Biochemist: The target is an alpha-L-fucosidase C-terminal domain-containing protein from Pricia antarctica: MKFHFKQGESVRYTKKKDSPSIYAVSLERPKGTMVLDHIQPTEDSQIFMLGYDQPLSYQFTEKKGLVIDITEEVLNTVGESYAYAFKIKGYERN

The starting binder is a nanobody, numbered sequentially rather than by an antibody scheme: QVQLVESGGGLVQPGGSLRLSCAASGSISRINTMGWYRQAPGEQRESVASMDRKGTEDYADSVKGRFTISRDNAKNTVALQMNSLKPEDTAVYYCHAIVSRGYRGIVYWGQGTQVTVSS

Predicted complex (target, then binder):
Amino acid sequence: MKFHFKQGESVRYTKKKDSPSIYAVSLERPKGTMVLDHIQPTEDSQIFMLGYDQPLSYQFTEKKGLVIDITEEVLNTVGESYAYAFKIKGYERN
Amino acid sequence: QVQLVESGGGLVQPGGSLRLSCAASGSISRINTMGWYRQAPGEQRESVASMDRKGTEDYADSVKGRFTISRDNAKNTVALQMNSLKPEDTAVYYCHAIVSRGYRGIVYWGQGTQVTVSS
């Protein structure tokens, strides 16, 4: 079983029921950061952008949400796309 | 403020074994995940193996059954036992760690250690 929900007009979340991971898909290319405001990390979270095999640094605050650091190297490796997907392994729904 | 130092690389013949070690030091709050990536010349850095705090292991398909990751949380070290080495395993191997403080996770990398598998 999967479920989906939205963050504004450009971000969609999807998750399988028994998975520890959630995916966030942005229709807009991130610039410097990606902000996800419907989830927060756990102390054991790992965050990836699909197309870039290395984990990304992040910070969550209640005011800003989950802010994921996205360097130019990451964006150049992923390239241009219709959508940009992030895997968050270990999270809690806000 | 966190340093990762790898050791154990070298030259070995196909079918041989090596053991890599990595020690974390510095201002360490909490280590979430430790593991190993590798990069061959002209290629992107790729995952090899990782272990979370609970001891859950994750391996790249290309190394399953040949490589074994281990972790010593008391010493903040991670090791990679590499058996049945193939020329395709030739790369610079990098230790990585995700260090967390509350809801912040920062990725750190070591300097890399060369592994060469050649006749």
């Amino acid at each position: 079983m999967k479920f989906h929900f939205k963050q504004g007009e450009s971000v969609r979340y999807t998750k399988k029921k028994d998975s520890p991971s959630i995916y966030a898909v942005s229709l807009e290319r991130p610039k410097g950061t990606m902000v996800l405001d419907h989830i927060q990390p756990t102390e054991d979270s790992q965050i990836f952008m699909l197309g870039y095999d290395q984990p990304l640094s992040y910070q969550f605050t209640e005011k800003k949400g989950l802010v994921i650091d996205i360097t130019e190297e990451v964006l150049n490796t992923v390239g241009e796309s219709y959508a940009y997907a992030f895997k968050i392994k270990g999270y809690e729904r806000n | 403020q966190v340093q990762l130092v790898e050791s154990g690389g070298g030259l070995v013949q196909p079918g041989g074994s090596l053991r890599l070690s990595c020690a974390a030091s510095g201002s360490i709050s909490r280590i979430n995940t430790m593991g190993w990536y590798r990069q061959a010349p002209g290629e992107q850095r790729e995952s090899v193996a990782s272990m979370d705090r609970k001891g859950t292991e994750d391996y790249a398909d290309s190394v399953k059954g040949r490589f074994t990751i281990s972790r010593d949380n008391a010493k903040n070290t991670v090791a990679l036992q590499m058996n049945s080495l193939k020329p395709e395993d030739t790369a610079v191997y990098y230790c990585h760690a995700i260090v967390s403080r509350g809801y912040r996770g920062i990725v750190y990398w070591g300097q890399g250690t060369q592994v060469t598998v050649s006749s």

Where do they meet?

Structural biologist: Mainly along target residues 42 to 60, where loops carrying the acidic E43, D44 and D53 alternate with strands bearing Q46 and Y58 to F60. The nanobody uses CDR1, CDR3 and part of its framework. Every structure and binding effect here is computed, not measured.

Biochemist: With the starting design as the current lead, what's the verdict on I98→V, Y103→D and R104→K, all in CDR3?

Structural biologist: Unfavourable, with much weaker predicted binding. In the lead, I98 rests against target Q46 and P55, Y103 against P41 and F60, and R104 against Q59. All three side chains shrink, possibly costing packing, but the variant has no reliable placement and I can't single out a cause.

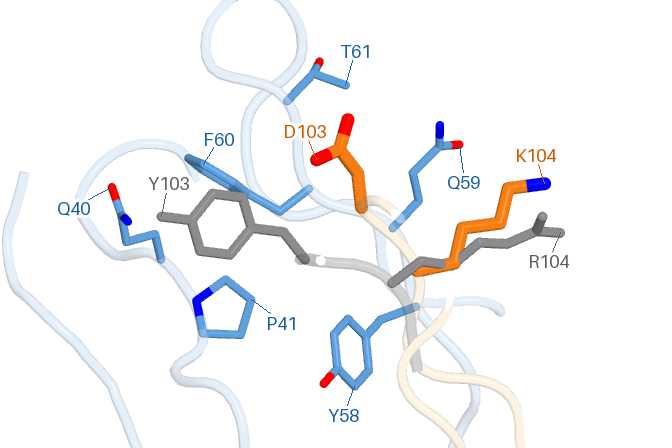
Y103→D and R104→K near target P41, Q59 and F60, with old side chains gray, new ones orange and target residues blue. The close-ups each come from a single predicted structure, whose polar contacts are dashed; only those that persist from model to model count as bonds in the text.

Biochemist: Compare Y103→G alone with the current lead. Which binds more tightly?

Structural biologist: The variant, by prediction, and it becomes the lead. Glycine gives up the ring's packing on target P41 and F60 but keeps the backbone hydrogen bond to F60. Binder R30 also loses its hydrogen bond to target E43 and its salt bridge to D44. The contacts don't explain the gain; perhaps glycine lets the loop settle more comfortably.

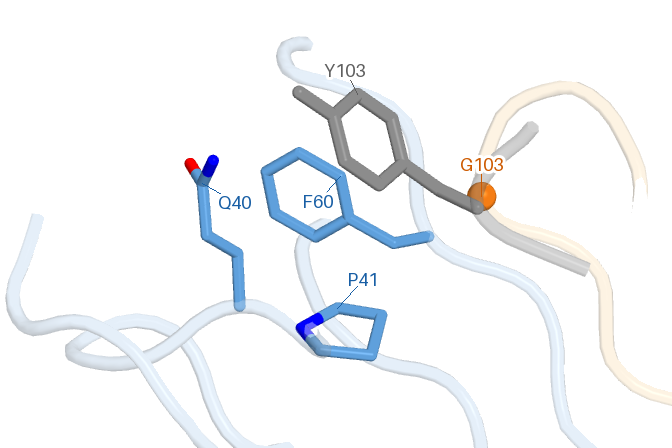
Y103→G beside target Q40, P41 and F60.

Biochemist: Does V107→L, further along CDR3, tighten or loosen binding?

Structural biologist: It's predicted to loosen it greatly. Valine sits against target P55 and L56 while its backbone hydrogen-bonds to S57. With leucine, no dependable complex emerges. Both are hydrophobic, so I suspect shape matters: valine is shorter, and its branching near the backbone favours an extended chain.

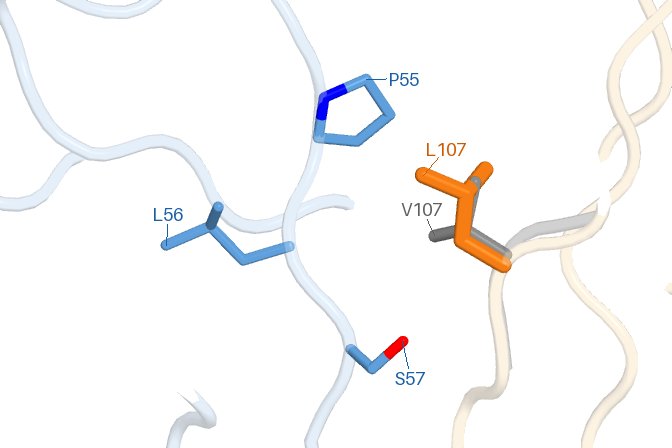
V107→L beside target P55, L56 and S57.

Biochemist: Is a variant with N32→S in CDR1, D52→T in CDR2 and S100→R in CDR3 a stronger or weaker binder than the current lead?

Structural biologist: Much stronger in the model, so all three carry forward. S100 only grazed target E43. Arginine forms a salt bridge with it, hydrogen-bonds to the backbone of T42 and E43, and lies against Y58. Binder D52 held a negative charge near target D44, whereas neutral threonine packs against it. S32 gives up asparagine's hydrogen bonds to the backbone of target E43 and S45. A better charge match with this acidic loop is plausible, but no single mutation can take the credit.

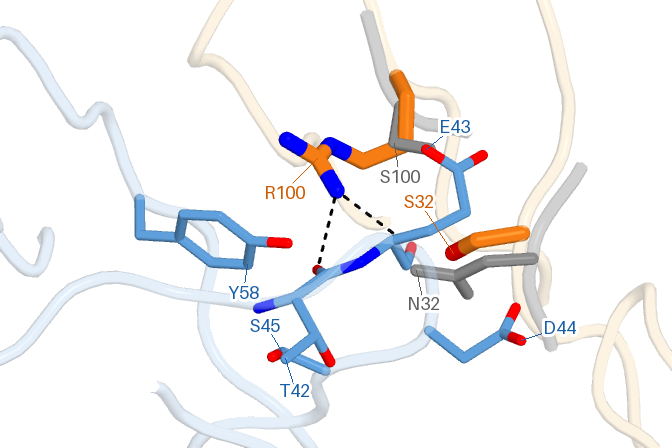
N32→S and S100→R near target T42 to S45 and Y58.

Biochemist: True or false: R30→I in CDR1, with R104→I and G105→Y in CDR3, changes binding very little.

Structural biologist: False; predicted binding deteriorates sharply. In the lead, R30 pairs with the charge of target E43, R104 touches Q59, and G105 hydrogen-bonds to Y58, backbone to backbone. The variant can't be placed with confidence. Lost positive charge or a bulky ring replacing glycine could each contribute.

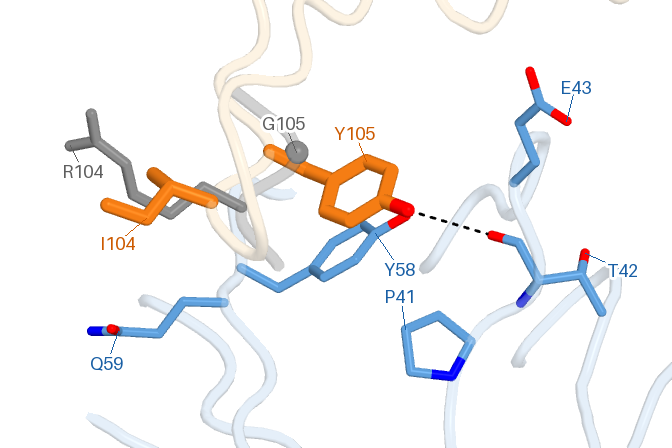
G105→Y and R104→I near target E43, Y58 and Q59.

Biochemist: Would T33→A in CDR1, D58→E in CDR2 and R100→P in CDR3 together outcompete the current lead?

Structural biologist: No, that variant is expected to lose badly, and its position on the target is uncertain. The lead's T33 touches target Q46, and its D58 forms a salt bridge with target K89. Proline can't reproduce R100's charge pairing or hydrogen bonds, and it constrains the backbone. That makes it a suspect, though it isn't isolated here.

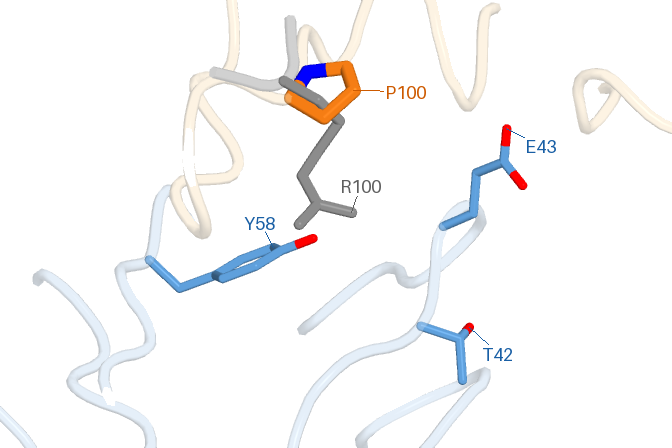
R100→P near target T42, E43 and Y58.

Biochemist: What's the verdict on T33→I by itself?

Structural biologist: Favourable: predicted binding improves, and this is the new lead. Isoleucine keeps threonine's contact with target Q46 and also reaches D44. Even polar residues offer carbon atoms to pack against, and the extra coverage apparently outweighs losses elsewhere: binder Y37's hydrogen bond to the target's D53 backbone, and binder I98's packing on Q46.

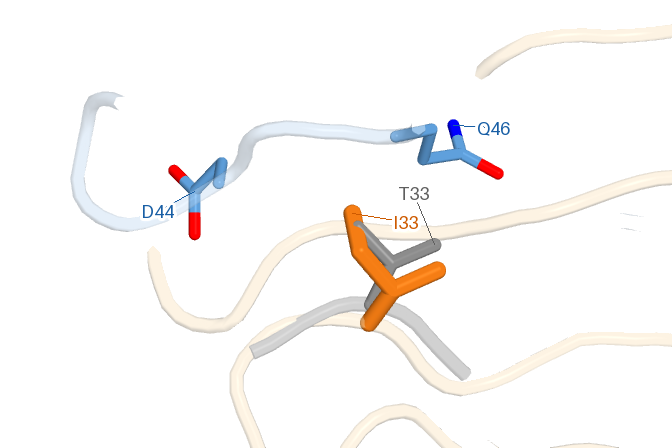
T33→I beside target D44 and Q46.

Biochemist: Which binds more tightly, the R30→F variant or the current lead?

Structural biologist: Neither; they look equivalent in the predictions, so R30 stays. Phenylalanine still lies against target E43 but can't form a salt bridge. Binder R100 loses its own bridge to E43 too, while gaining a hydrogen bond to target Y58. Packing and hydrogen bonding may be able to stand in for charge pairing here.

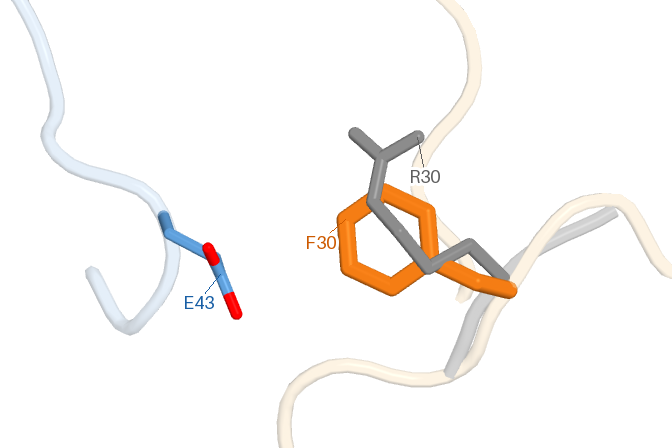
R30→F beside target E43.

Biochemist: Do R100→S, G103→Y and R104→E together make binding tighter or looser?

Structural biologist: Far looser, as modelled. Serine makes no lasting contact where arginine engaged target T42, E43 and Y58. The restored tyrosine packs on F60, and glutamate still touches Q59. The variant undoes two mutations from earlier leads and adds negative charge against an acidic site, so several causes are plausible.

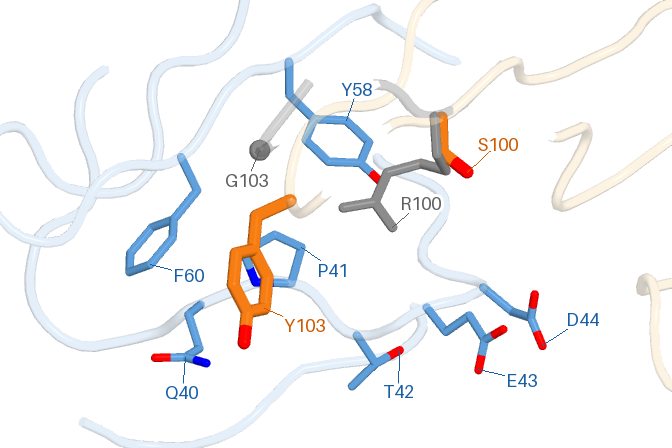
G103→Y and R100→S near target P41, T42, E43, Y58 and F60.

Biochemist: Is G105→I alone stronger or weaker than the current lead?

Structural biologist: Much weaker, by prediction. Locally it looks fine: the backbone hydrogen bond to target Y58 survives, isoleucine adds packing there, and binder R104 gains a salt bridge to target D69. But binder R100 loses its hydrogen bonds to the T42 and E43 backbone, and R30 stops packing on E43. I infer that making room for the side chain shifts the neighbouring contacts.

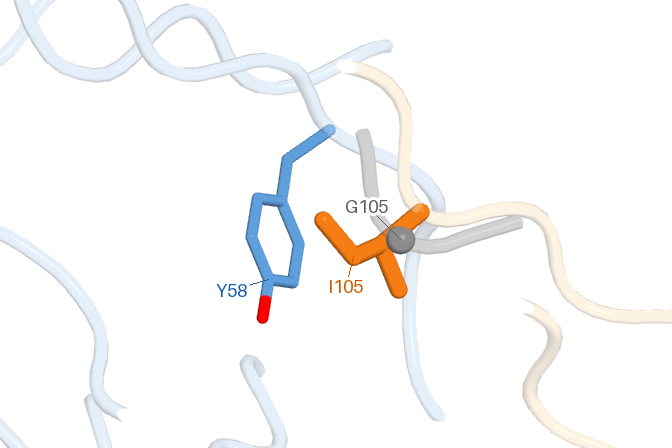
G105→I beside target Y58.

Biochemist: True or false: I33→R, R53→G in CDR2 and I98→S leave binding much the same.

Structural biologist: False; computed binding deteriorates. R33 keeps contact with target Q46 and trades isoleucine's packing on D44 for a hydrogen bond to its backbone. Binder position 53 only brushes D44 either way, and S98 loses isoleucine's light contact with target S45, Q46 and P55. Binder V107 also leaves L56, and binder D58 loses its bridge to K89. Reduced packing may be responsible, but the mutations can't be separated.

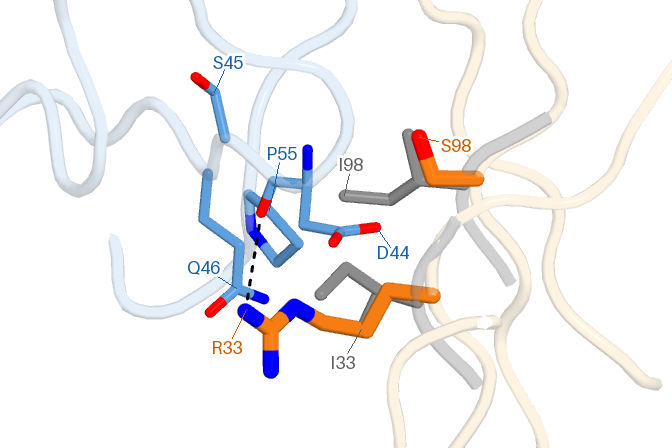
I33→R and I98→S near target D44, S45, Q46 and P55.

Biochemist: Would I33→Q, R104→I and V107→E together outcompete the current lead?

Structural biologist: No, they're expected to lose by a wide margin, with no trustworthy bound structure. The lead uses these positions to pack against target D44, Q46, Q59, P55 and L56. Glutamate seems a poor match for the nonpolar P55 and L56, although the other mutations may contribute.

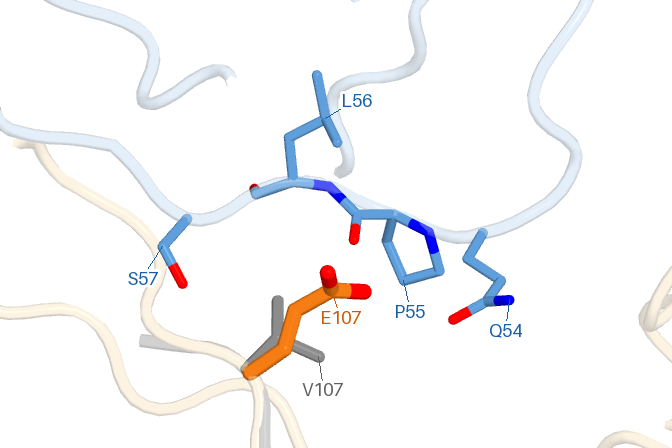
V107→E near target Q54 to S57, with the variant laid onto the earlier design's pose.

Biochemist: What's the verdict on S32→D, T52→H and G105→A?

Structural biologist: Strongly unfavourable for predicted binding. D32 brings a negative charge near target E43, H52 packs on D44 as threonine did, and A105 keeps its backbone bond while adding contact with target Y58. Binder R53 gains a salt bridge to E43, but binder R100 and D58 lose theirs. Repulsion or crowding at position 105 could be responsible; alanine isn't tested alone.

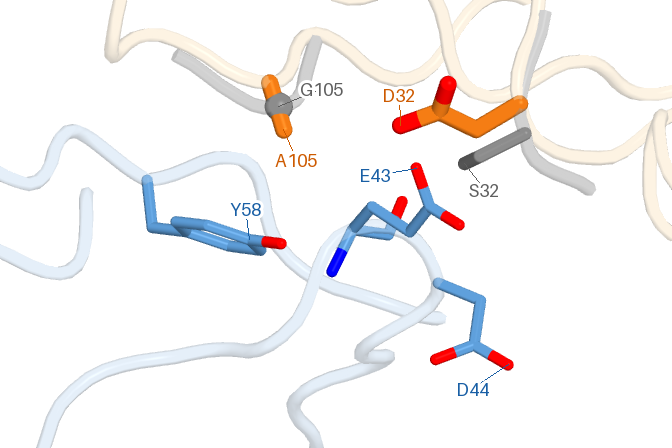
G105→A and S32→D near target E43, D44 and Y58.

Biochemist: Compare I106→D, in CDR3, with the current lead. Which binds more tightly?

Structural biologist: Neither; the predictions are about level, and the lead stands. Both side chains merely skim target S57, which probably explains why such a drastic chemical change is tolerated.

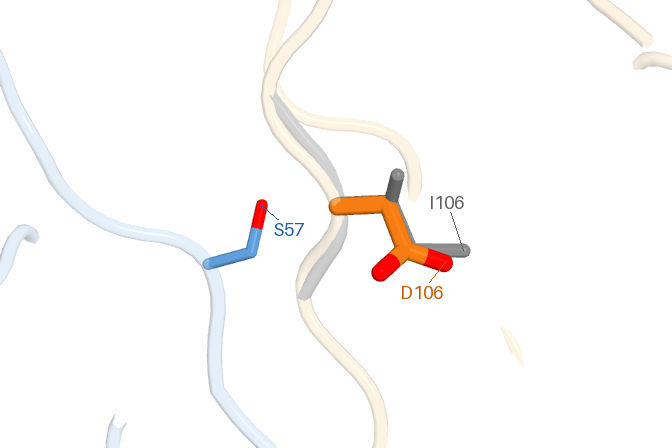
I106→D beside target S57.

Biochemist: Next door, does G105→D bind more tightly or more loosely?

Structural biologist: Much more loosely, the model suggests. Glycine pairs with the backbone of target Y58, while the aspartate variant finds no convincing placement. Nonpolar isoleucine also fared badly here, so charge can't be the whole story. The position probably needs glycine's small size or backbone freedom.

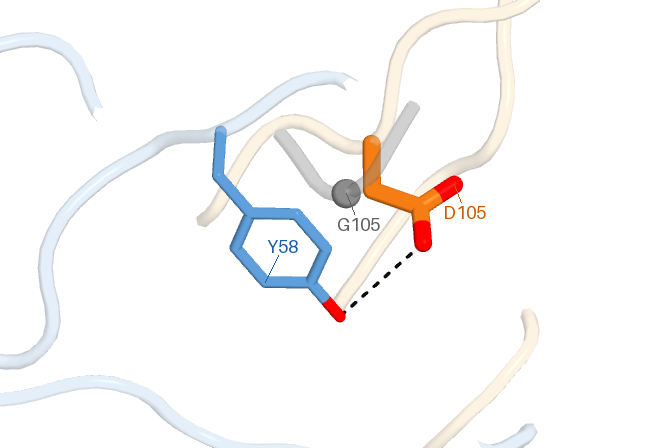
G105→D beside target Y58.

Biochemist: Is the binder's D58→I variant stronger or weaker than the current lead?

Structural biologist: Neither; it's predicted to be about on par, so aspartate stays. The salt bridge to target K89 disappears and isoleucine finds no stable partner. That bridge apparently contributes little, as is common when water competes for the charges.

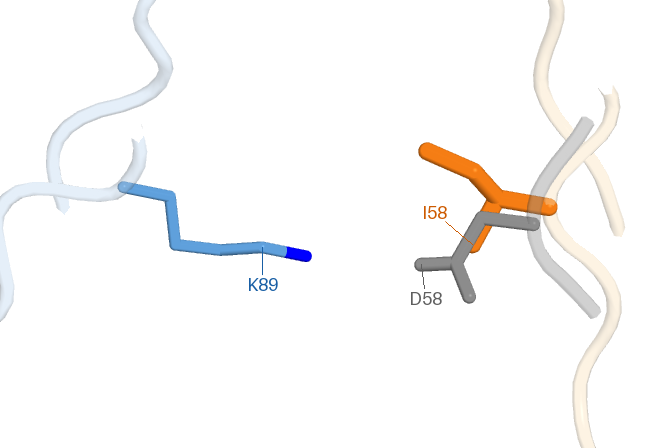
D58→I near target K89.

Biochemist: Which design comes out best overall?

Structural biologist: The one carrying N32→S, T33→I, D52→T, S100→R and Y103→G. Its interface is modelled confidently, and it's predicted to bind far better than the start: QVQLVESGGGLVQPGGSLRLSCAASGSISRISIMGWYRQAPGEQRESVASMTRKGTEDYADSVKGRFTISRDNAKNTVALQMNSLKPEDTAVYYCHAIVRRGGRGIVYWGQGTQVTVSS

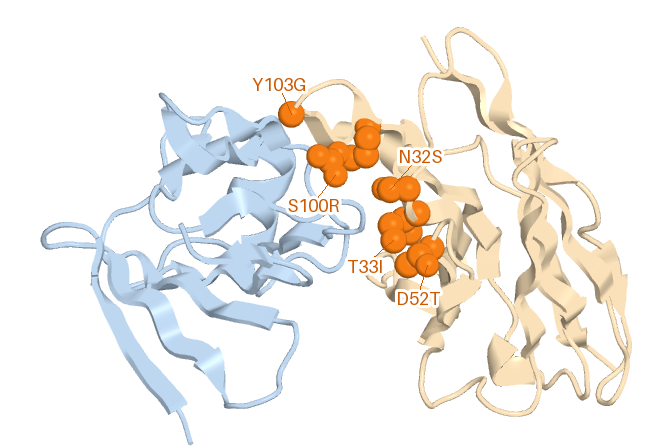
The whole final complex, with the target pale blue, the binder pale orange and side chains that differ from the start as orange spheres.

Biochemist: So what does this target want from a binder?

Structural biologist: The predictions favour a CDR3 running closely along target S57 to F60, held by backbone hydrogen bonds from positions 103, 105 and 107. They prefer glycine at 103 and 105, and compact, hydrophobic valine at 107. Framework Y37, R45 and W109 cover target Q54 and P55, though none is varied here.

At the acidic E43 and D44 loop, they favour isoleucine at binder position 33, plus arginine at 100, neutral threonine at 52 and serine at 32, a trio supported only as a group. Binder positions 30, 58 and 106 each tolerate a very different side chain.

They argue against adding a side chain at 105, lengthening 107 and, less certainly, placing acids near that loop. An extra contact is no guarantee of better predicted binding if it disturbs the rest of the interface.